Substitutions in a minibinder against an Aneurinibacillus phage protein

The target is a phage protein from Aneurinibacillus, or possibly one domain of it.

Target sequence: MIDGLINGMDPYDYTLFQRAKIERRVKGDDKYNPKSKIEKIAEDVPCGIGNKTGTATAIRDGIGNVEVQQLYLMHTRFPDIKAGDIITVTGGGVVFGKYRAAPPYPVMDEKGVHHYEITLEVTNDA

Starting binder sequence: QSFYELYEEGRQLMKEFLRLLEKGELTKKQAKSFYRQLSRVVKRLKKLENQDISEEEKKKIEYFISIVEIFMEAIRSEMIKRGYISESDQ

Here is the predicted structure of the unmutated complex.
Amino acid sequence: MIDGLINGMDPYDYTLFQRAKIERRVKGDDKYNPKSKIEKIAEDVPCGIGNKTGTATAIRDGIGNVEVQQLYLMHTRFPDIKAGDIITVTGGGVVFGKYRAAPPYPVMDEKGVHHYEITLEVTNDA
Amino acid sequence: QSFYELYEEGRQLMKEFLRLLEKGELTKKQAKSFYRQLSRVVKRLKKLENQDISEEEKKKIEYFISIVEIFMEAIRSEMIKRGYISESDQ
Repeated sequence: MIDGLINGMDPYDYTLFQRAKIERRVKGDDKYNPKSKIEKIAEDVPCGIGNKTGTATAIRDGIGNVEVQQLYLMHTRFPDIKAGDIITVTGGGVVFGKYRAAPPYPVMDEKGVHHYEITLEVTNDA
Repeated sequence: QSFYELYEEGRQLMKEFLRLLEKGELTKKQAKSFYRQLSRVVKRLKKLENQDISEEEKKKIEYFISIVEIFMEAIRSEMIKRGYISESDQ
């Protein structure tokens, strides 16, 4: 039966041809030295990334300059990304870069969350 | 051209693009061709969506359009990173 999702396959999965490594700044577990540390949350996470014209945001820094920051949209089925996570994206044998994640937006269908959309900000801290 | 035919056309284009990408055999000319062909699939799907069809079928068409458009943006991003085009490419 053909009704748009032929043979039960979800064509969304074709779009997940990049890979993400996800790292998170967490509080250290040494109560005498509670400095944060970077923990690897996941690697080789299937994802897709797009570079959208017009998504750049002007940002005023603390010394009066205006900076236009490039924004990318990442999507994935992976459910454990949080705002502030450090995302490193690779695909097709190239490195796209290192980014900071905005809060994930769940994209819903009739069965629940279908995937997440995550705005990625280009970070100068890379 | 029916939704089934357009769906299969789009799906086969996406599969072939991925095959070439995985083998490291994707050329600049091929990537542009895939983008162009997928763009035509989207155009034809949007025309079909405007016909007198059920809301159920319209939802399926809209979903597939969104998928193809995501894939096309990923092709563009890949081409930029490979140096095939630039963000300001003419």

All structures and binding outcomes described here were predicted by computation, and none was measured experimentally.

1. The first variant carried E78N, in helix 3 of the binder, where the glutamate only grazed target Q18, G91, G92, V94 and F96. The substitution was computed to be favorable. N78 formed a hydrogen bond to the backbone of target G92, and binder E73 gained contact with target N51. A neutral side chain able to donate a hydrogen bond probably suited this uncharged patch better than a carboxylate did. The variant replaced the starting design as the reference, the best design so far, on which later substitutions were made.

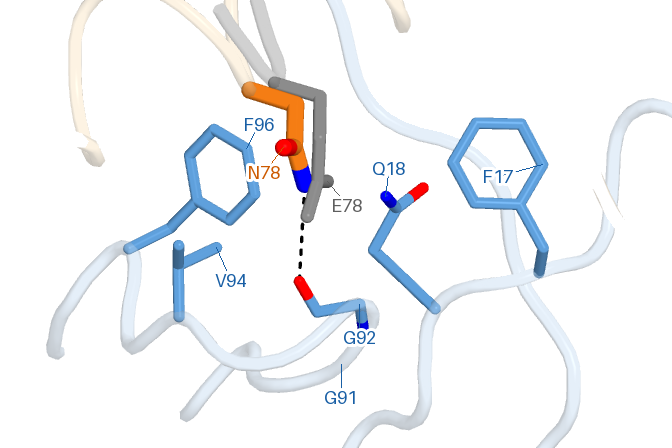
E78N near target Q18, G92, V94 and F96, with the old side chain in gray, the new one in orange and target residues in blue. Dashes in these pictures mark polar contacts in a single prediction; a bond that most other predictions lack is treated as absent in the text.

2. L18Q replaced a helix 1 leucine that rested against target Y14 and F17. The calculation disfavored it, and the reference was retained. Glutamine touched both aromatic residues and added a hydrogen bond to the Y14 backbone, but the bond from binder N78 to target G92 disappeared. A polar amide may have been a poorer partner for these rings than leucine.

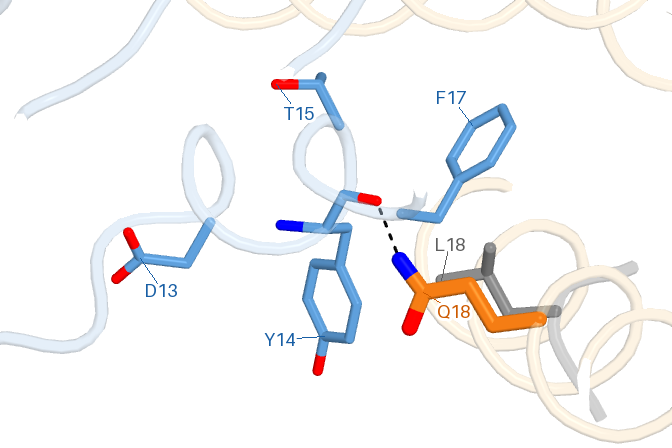
L18Q beside target Y14, T15 and F17.

3. L18W put a large aromatic side chain in place of the same leucine, next to target Y14 and F17. This variant was computed to be unfavorable and was set aside. Tryptophan kept both contacts, reached target L16 and hydrogen-bonded to the Y14 backbone, yet binder N78 again lost its bond to target G92. Local gains may have come at the cost of the fit elsewhere.

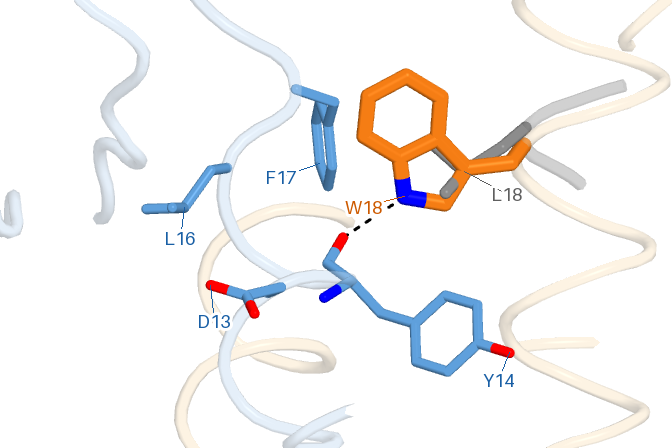
L18W beside target Y14, L16 and F17.

4. Y7T/K81F altered a helix 1 tyrosine that contacted target I6 and P11, and a helix 3 lysine that lay against target V94 and F96. The pair was strongly disfavored by the calculation and was dropped. T7 made no consistent contact, and F81 kept only target F96. Also lost were the hydrogen bond from binder R11 to target Y14 and the contacts of binder L21 and E73 with target G92 and N51, respectively. Threonine was probably too short to replace the ring, although either substitution could have caused the decline.

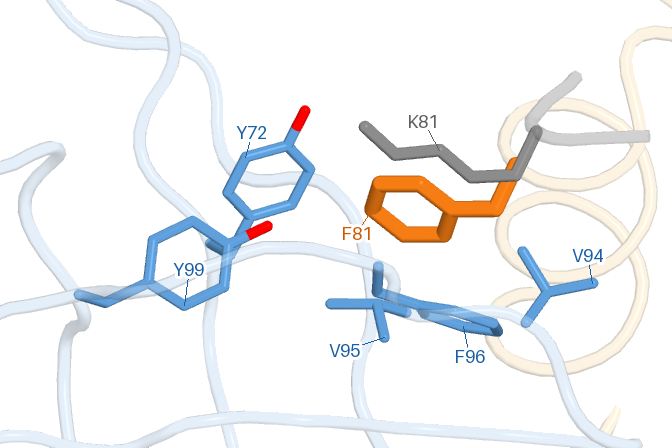
K81F near target V94, V95 and F96.

5. In I70M, methionine replaced a helix 3 isoleucine that touched target T15 and H75. The computed outcome was essentially unchanged, so the reference stood. Methionine stayed against H75 and exchanged T15 for target Y12, which suggested that the site could accept nonpolar side chains of different shapes.

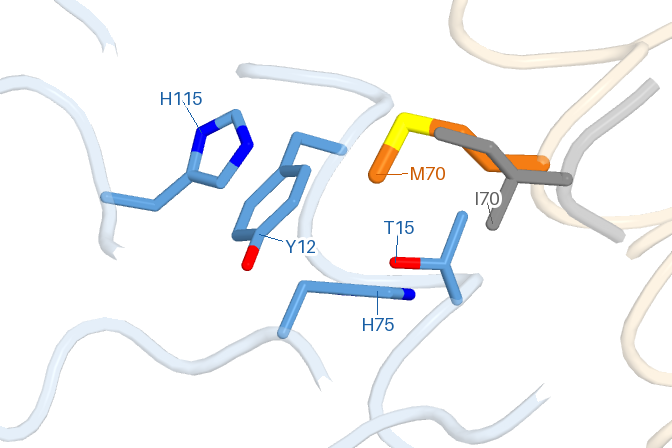
I70M among target Y12, T15 and H75.

6. E8W/F71Y combined a change at a helix 1 glutamate, which scarcely reached target I6, with one at a helix 3 phenylalanine seated against target Y14, T15 and F17. The combination was computed to be highly unfavorable and was discarded. No reliable binding pose emerged, so new contacts could not be assigned. The added hydroxyl at position 71 may have been hard to accommodate, but its effect could not be separated from that of the tryptophan.

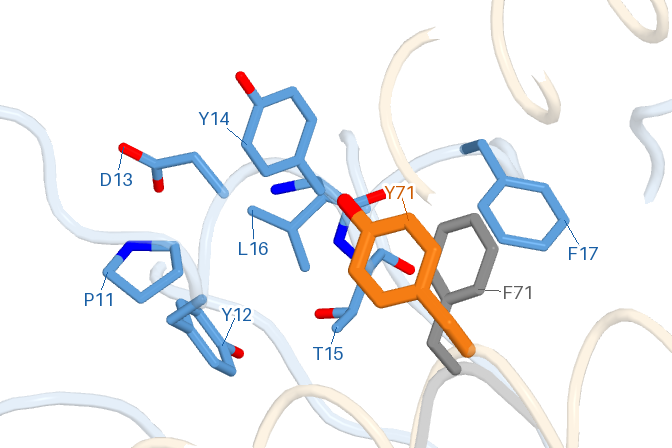
F71Y overlaid on the reference pose, with target Y14, T15 and F17.

7. K81G removed the lysine side chain that lay along target V94 and F96. The calculation disfavored the variant, and lysine was kept. Glycine only brushed target G93 and V95. Binder F3 gained contact with target I2, but binder Y63, E73 and S77 lost contact with target I2, N51 and F96, respectively. The hydrocarbon portion of lysine had probably provided useful packing, and glycine may also have destabilized the helix.

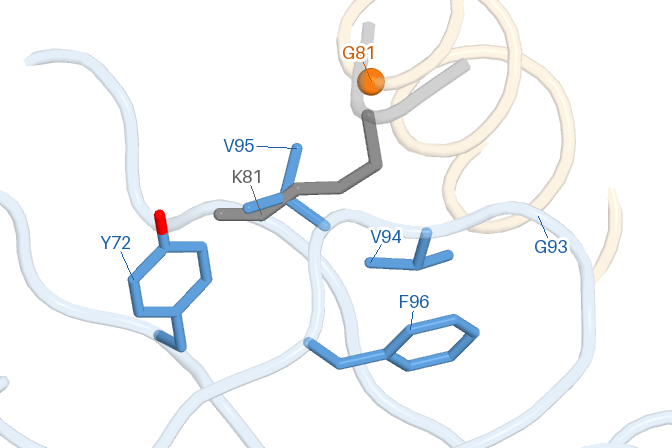
K81G near target G93, V94, V95 and F96.

8. K60A/I67V shortened two helix 3 residues, a lysine touching target I2 and L5 and an isoleucine touching target P11 and Y12. Together they were favored by the calculation, and both entered the reference. A60 had no persistent contact in this model, V67 kept both partners, and binder Y63 gained packing against target D10. Smaller side chains may have let the helix settle more comfortably, but neither substitution could be credited alone.

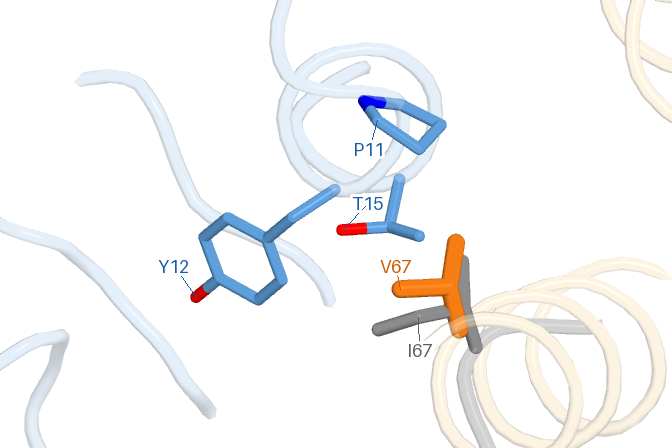
I67V beside target P11, Y12 and T15.

9. With L18F, phenylalanine took the place of the leucine between target Y14 and F17. The result was computed to be markedly unfavorable, and leucine remained. F18 touched only F17, while binder Y7 lost target I6 and binder Y63 lost its packing on target D10. Binder E56 also came close to the similarly charged target D3. Taken with the glutamine and tryptophan variants, this suggested that a compact aliphatic side chain fitted best here.

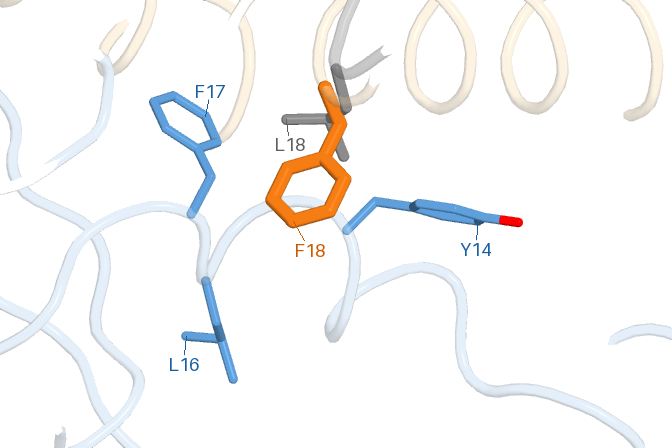
L18F beside target Y14, L16 and F17.

10. Y63L/F71V replaced two aromatic residues in helix 3. The tyrosine had packed against target D10, P11 and H114 and hydrogen-bonded to D10 and H114, while the phenylalanine had contacted target Y14, T15 and F17. The calculation heavily disfavored the pair, which was not retained. The complex could no longer be modelled with confidence. Leucine could not supply the tyrosine's hydrogen bonds and valine offered less surface than phenylalanine, so either or both may have been responsible.

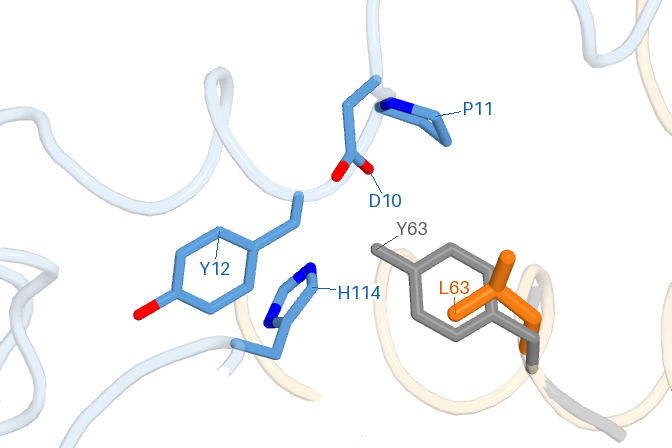
Y63L overlaid on the reference pose, with target D10, P11 and H114.

11. A74N enlarged a helix 3 alanine whose only partner was target F17. It was computed to be favorable and became part of the reference. Asparagine kept F17, reached target G48, and formed hydrogen bonds to target H75 and the backbone of target T15. Nearby, binder S77 shifted its hydrogen bond from the backbone of target N51 to that of I49. The small amide apparently satisfied polar groups that alanine could not.

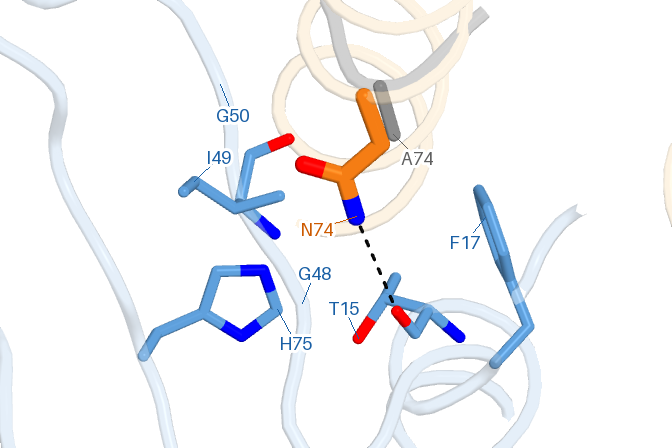
A74N among target T15, F17, G48 and H75.

12. N74Y then exchanged that asparagine, with its bonds to target T15 and H75 and its packing on F17 and G48, for tyrosine. This was strongly disfavored by the calculation, so asparagine stayed. The ring spread across target T15, F17, G48, I49 and G50 but made neither hydrogen bond. Binder E73 lost its packing on target G50 and N51, and binder S77 switched back to target N51. Broader contact seemingly could not compensate for lost polar pairing and possible crowding.

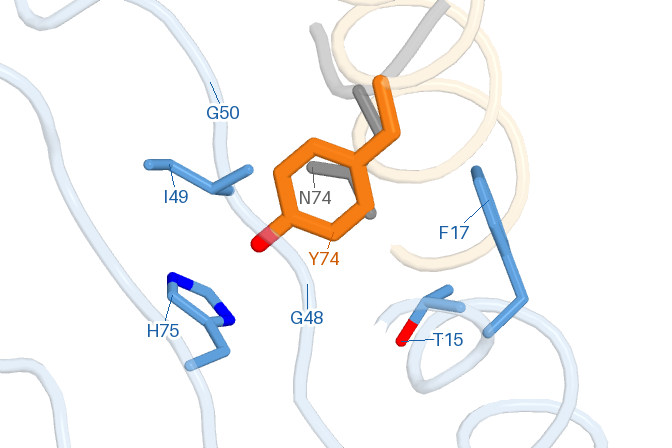
N74Y among target T15, F17, G48, I49, G50 and H75.

13. I70F/N78Q changed the isoleucine against target T15 and H75 together with the asparagine that bonded to the target G92 backbone and touched V94. The calculation rated the pair about level with the reference, which was kept. F70 additionally reached target G48, I49 and G50, and Q78 hydrogen-bonded to the backbones of target G91 and G92. Binder N74 gained a bond to target Q18, and it and binder S77 packed against target I49. However, binder Y63 lost target P11, and binder E73 lost its packing on target G50 and N51. Gains and losses may have cancelled.

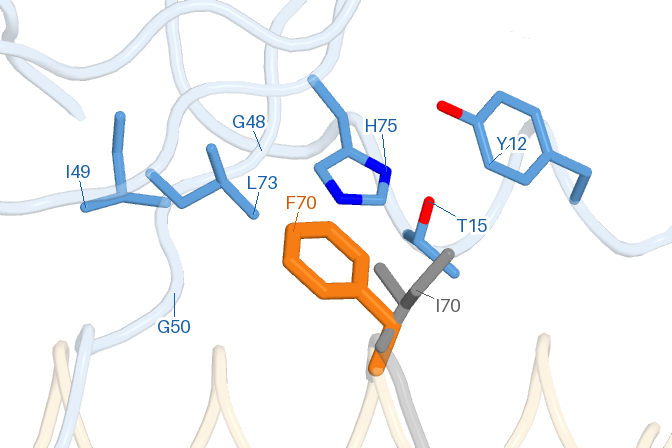
I70F near target T15, G48, I49, G50 and H75.

14. E57L replaced a helix 3 glutamate that made only marginal contact with target M1. It was computed to be neutral and was not adopted. Leucine found no steady partner, consistent with a position at the fringe of the interface.

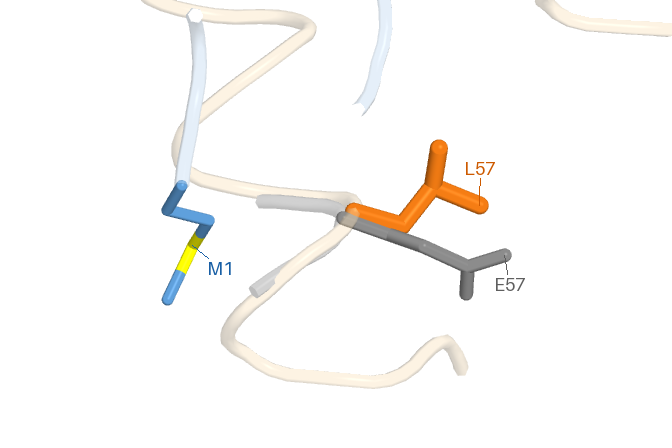
E57L near target M1.

15. Y7M/K81Y substituted the tyrosine that now rested on target L5 and the lysine against target V94 and F96. The variant was computed to be very unfavorable and was left behind. M7 had no stable contact, although Y81 packed against target V94, V95 and F96 and bonded to the V95 backbone. Binder R11 lost its hydrogen bond to target Y14, and binder S77 and R82 lost target F96 and V94, respectively. As in variant 4, removal of binder Y7 may have loosened helix 1, but a ring at position 81 could equally have been at fault.

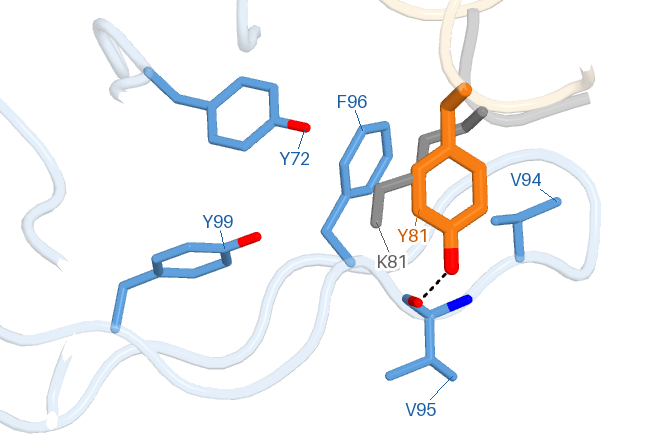
K81Y near target V94, V95 and F96.

16. S77E lengthened a helix 3 serine that bonded to the backbone of target I49 and touched target G50 and F96. The calculation showed no clear preference, and serine was retained. Glutamate contacted target G50, N51, Y72 and F96 and bonded to the N51 backbone instead, while binder Y63 lost its packing on target H114. The site appeared to tolerate either polar residue.

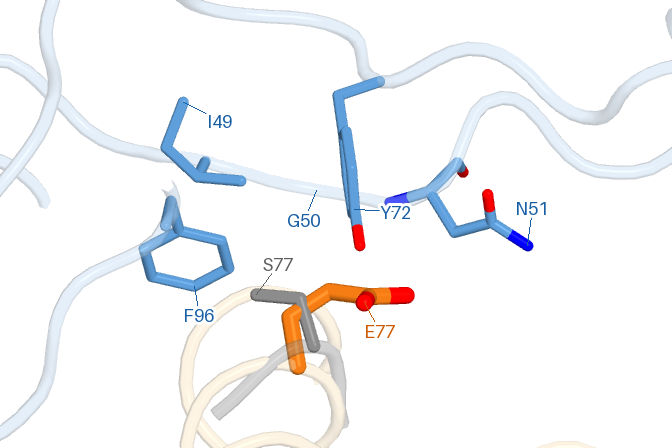
S77E near target I49, G50, N51, Y72 and F96.

17. N78T placed threonine where asparagine had bonded to the target G92 backbone and touched V94. The change was neither favored nor disfavored, leaving the reference in place. Threonine hydrogen-bonded to target Q18, and binder K81 gained a bond to the backbone of target F96. The G92 bond was thus apparently replaceable when a neutral polar residue found another partner.

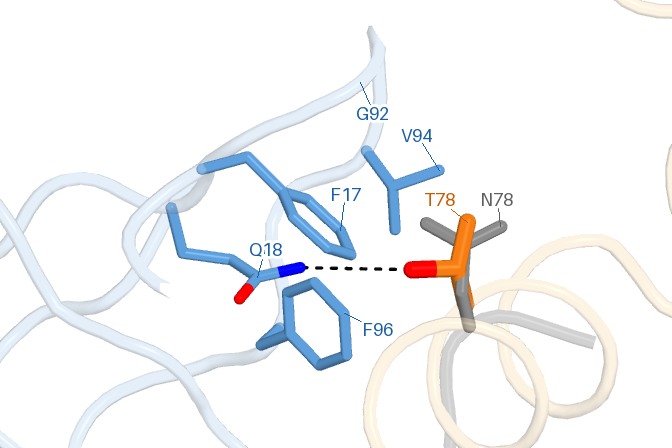
N78T near target Q18, G92, V94 and F96.

18. K15M replaced a helix 1 lysine lying against target Y14. Its computed effect was negligible, and it was not carried forward. Methionine kept the contact, and binder E57 gained one with target I2. The ring of Y14 probably needed only a nonpolar stretch of side chain, which both residues offered.

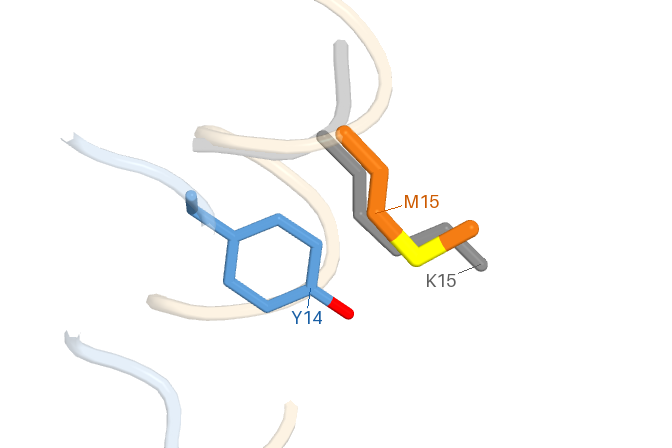
K15M beside target Y14.

The best design overall was variant 11, carrying K60A/I67V/A74N/N78 in a shorthand where N78 denotes the E78N substitution. It was strongly favored over the starting design by the calculation, and its interface was predicted with confidence.

Final binder sequence: QSFYELYEEGRQLMKEFLRLLEKGELTKKQAKSFYRQLSRVVKRLKKLENQDISEEEKKAIEYFISVVEIFMENIRSNMIKRGYISESDQ

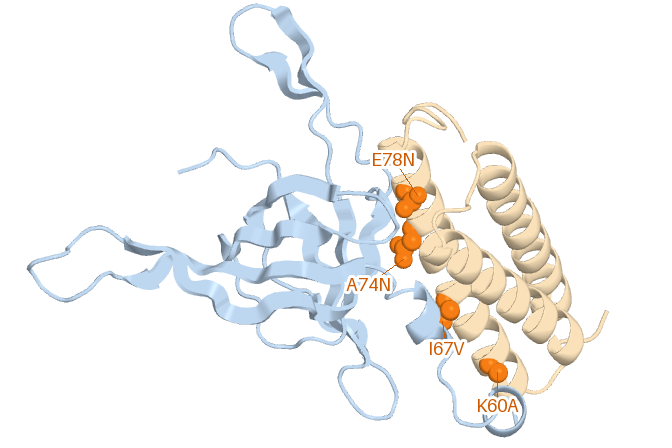
The final complex, with the target in pale blue, the binder in pale orange and the side chains that differ from the start as orange spheres.

The predictions favored a binder that covered target P11, Y12, Y14 and F17 with closely fitted nonpolar side chains. Binder F64, V67 and F71 supplied these from helix 3, and M14, L18 and L21 from helix 1. Leucine was preferred to glutamine or an aromatic residue at position 18. Alanine at 60 and valine at 67 were favored as a pair. Binder Y7, F71 and Y63, which hydrogen-bonded to target D10 and H114, appeared worth preserving, although each was replaced only in double variants.

Further along helix 3, the predictions favored small, neutral hydrogen-bonding residues: asparagine at 74 for target T15 and H75, and asparagine or threonine at 78 for target G92 or Q18. Lysine at 81 suited target V94 and F96. Binder positions 15, 57, 70 and 77 tolerated the alternatives tried, without clear gain. The calculation argued against a bulky ring at 18 or 74, glutamate at 78 and glycine at 81, and extra contacts offered little when established ones were lost elsewhere.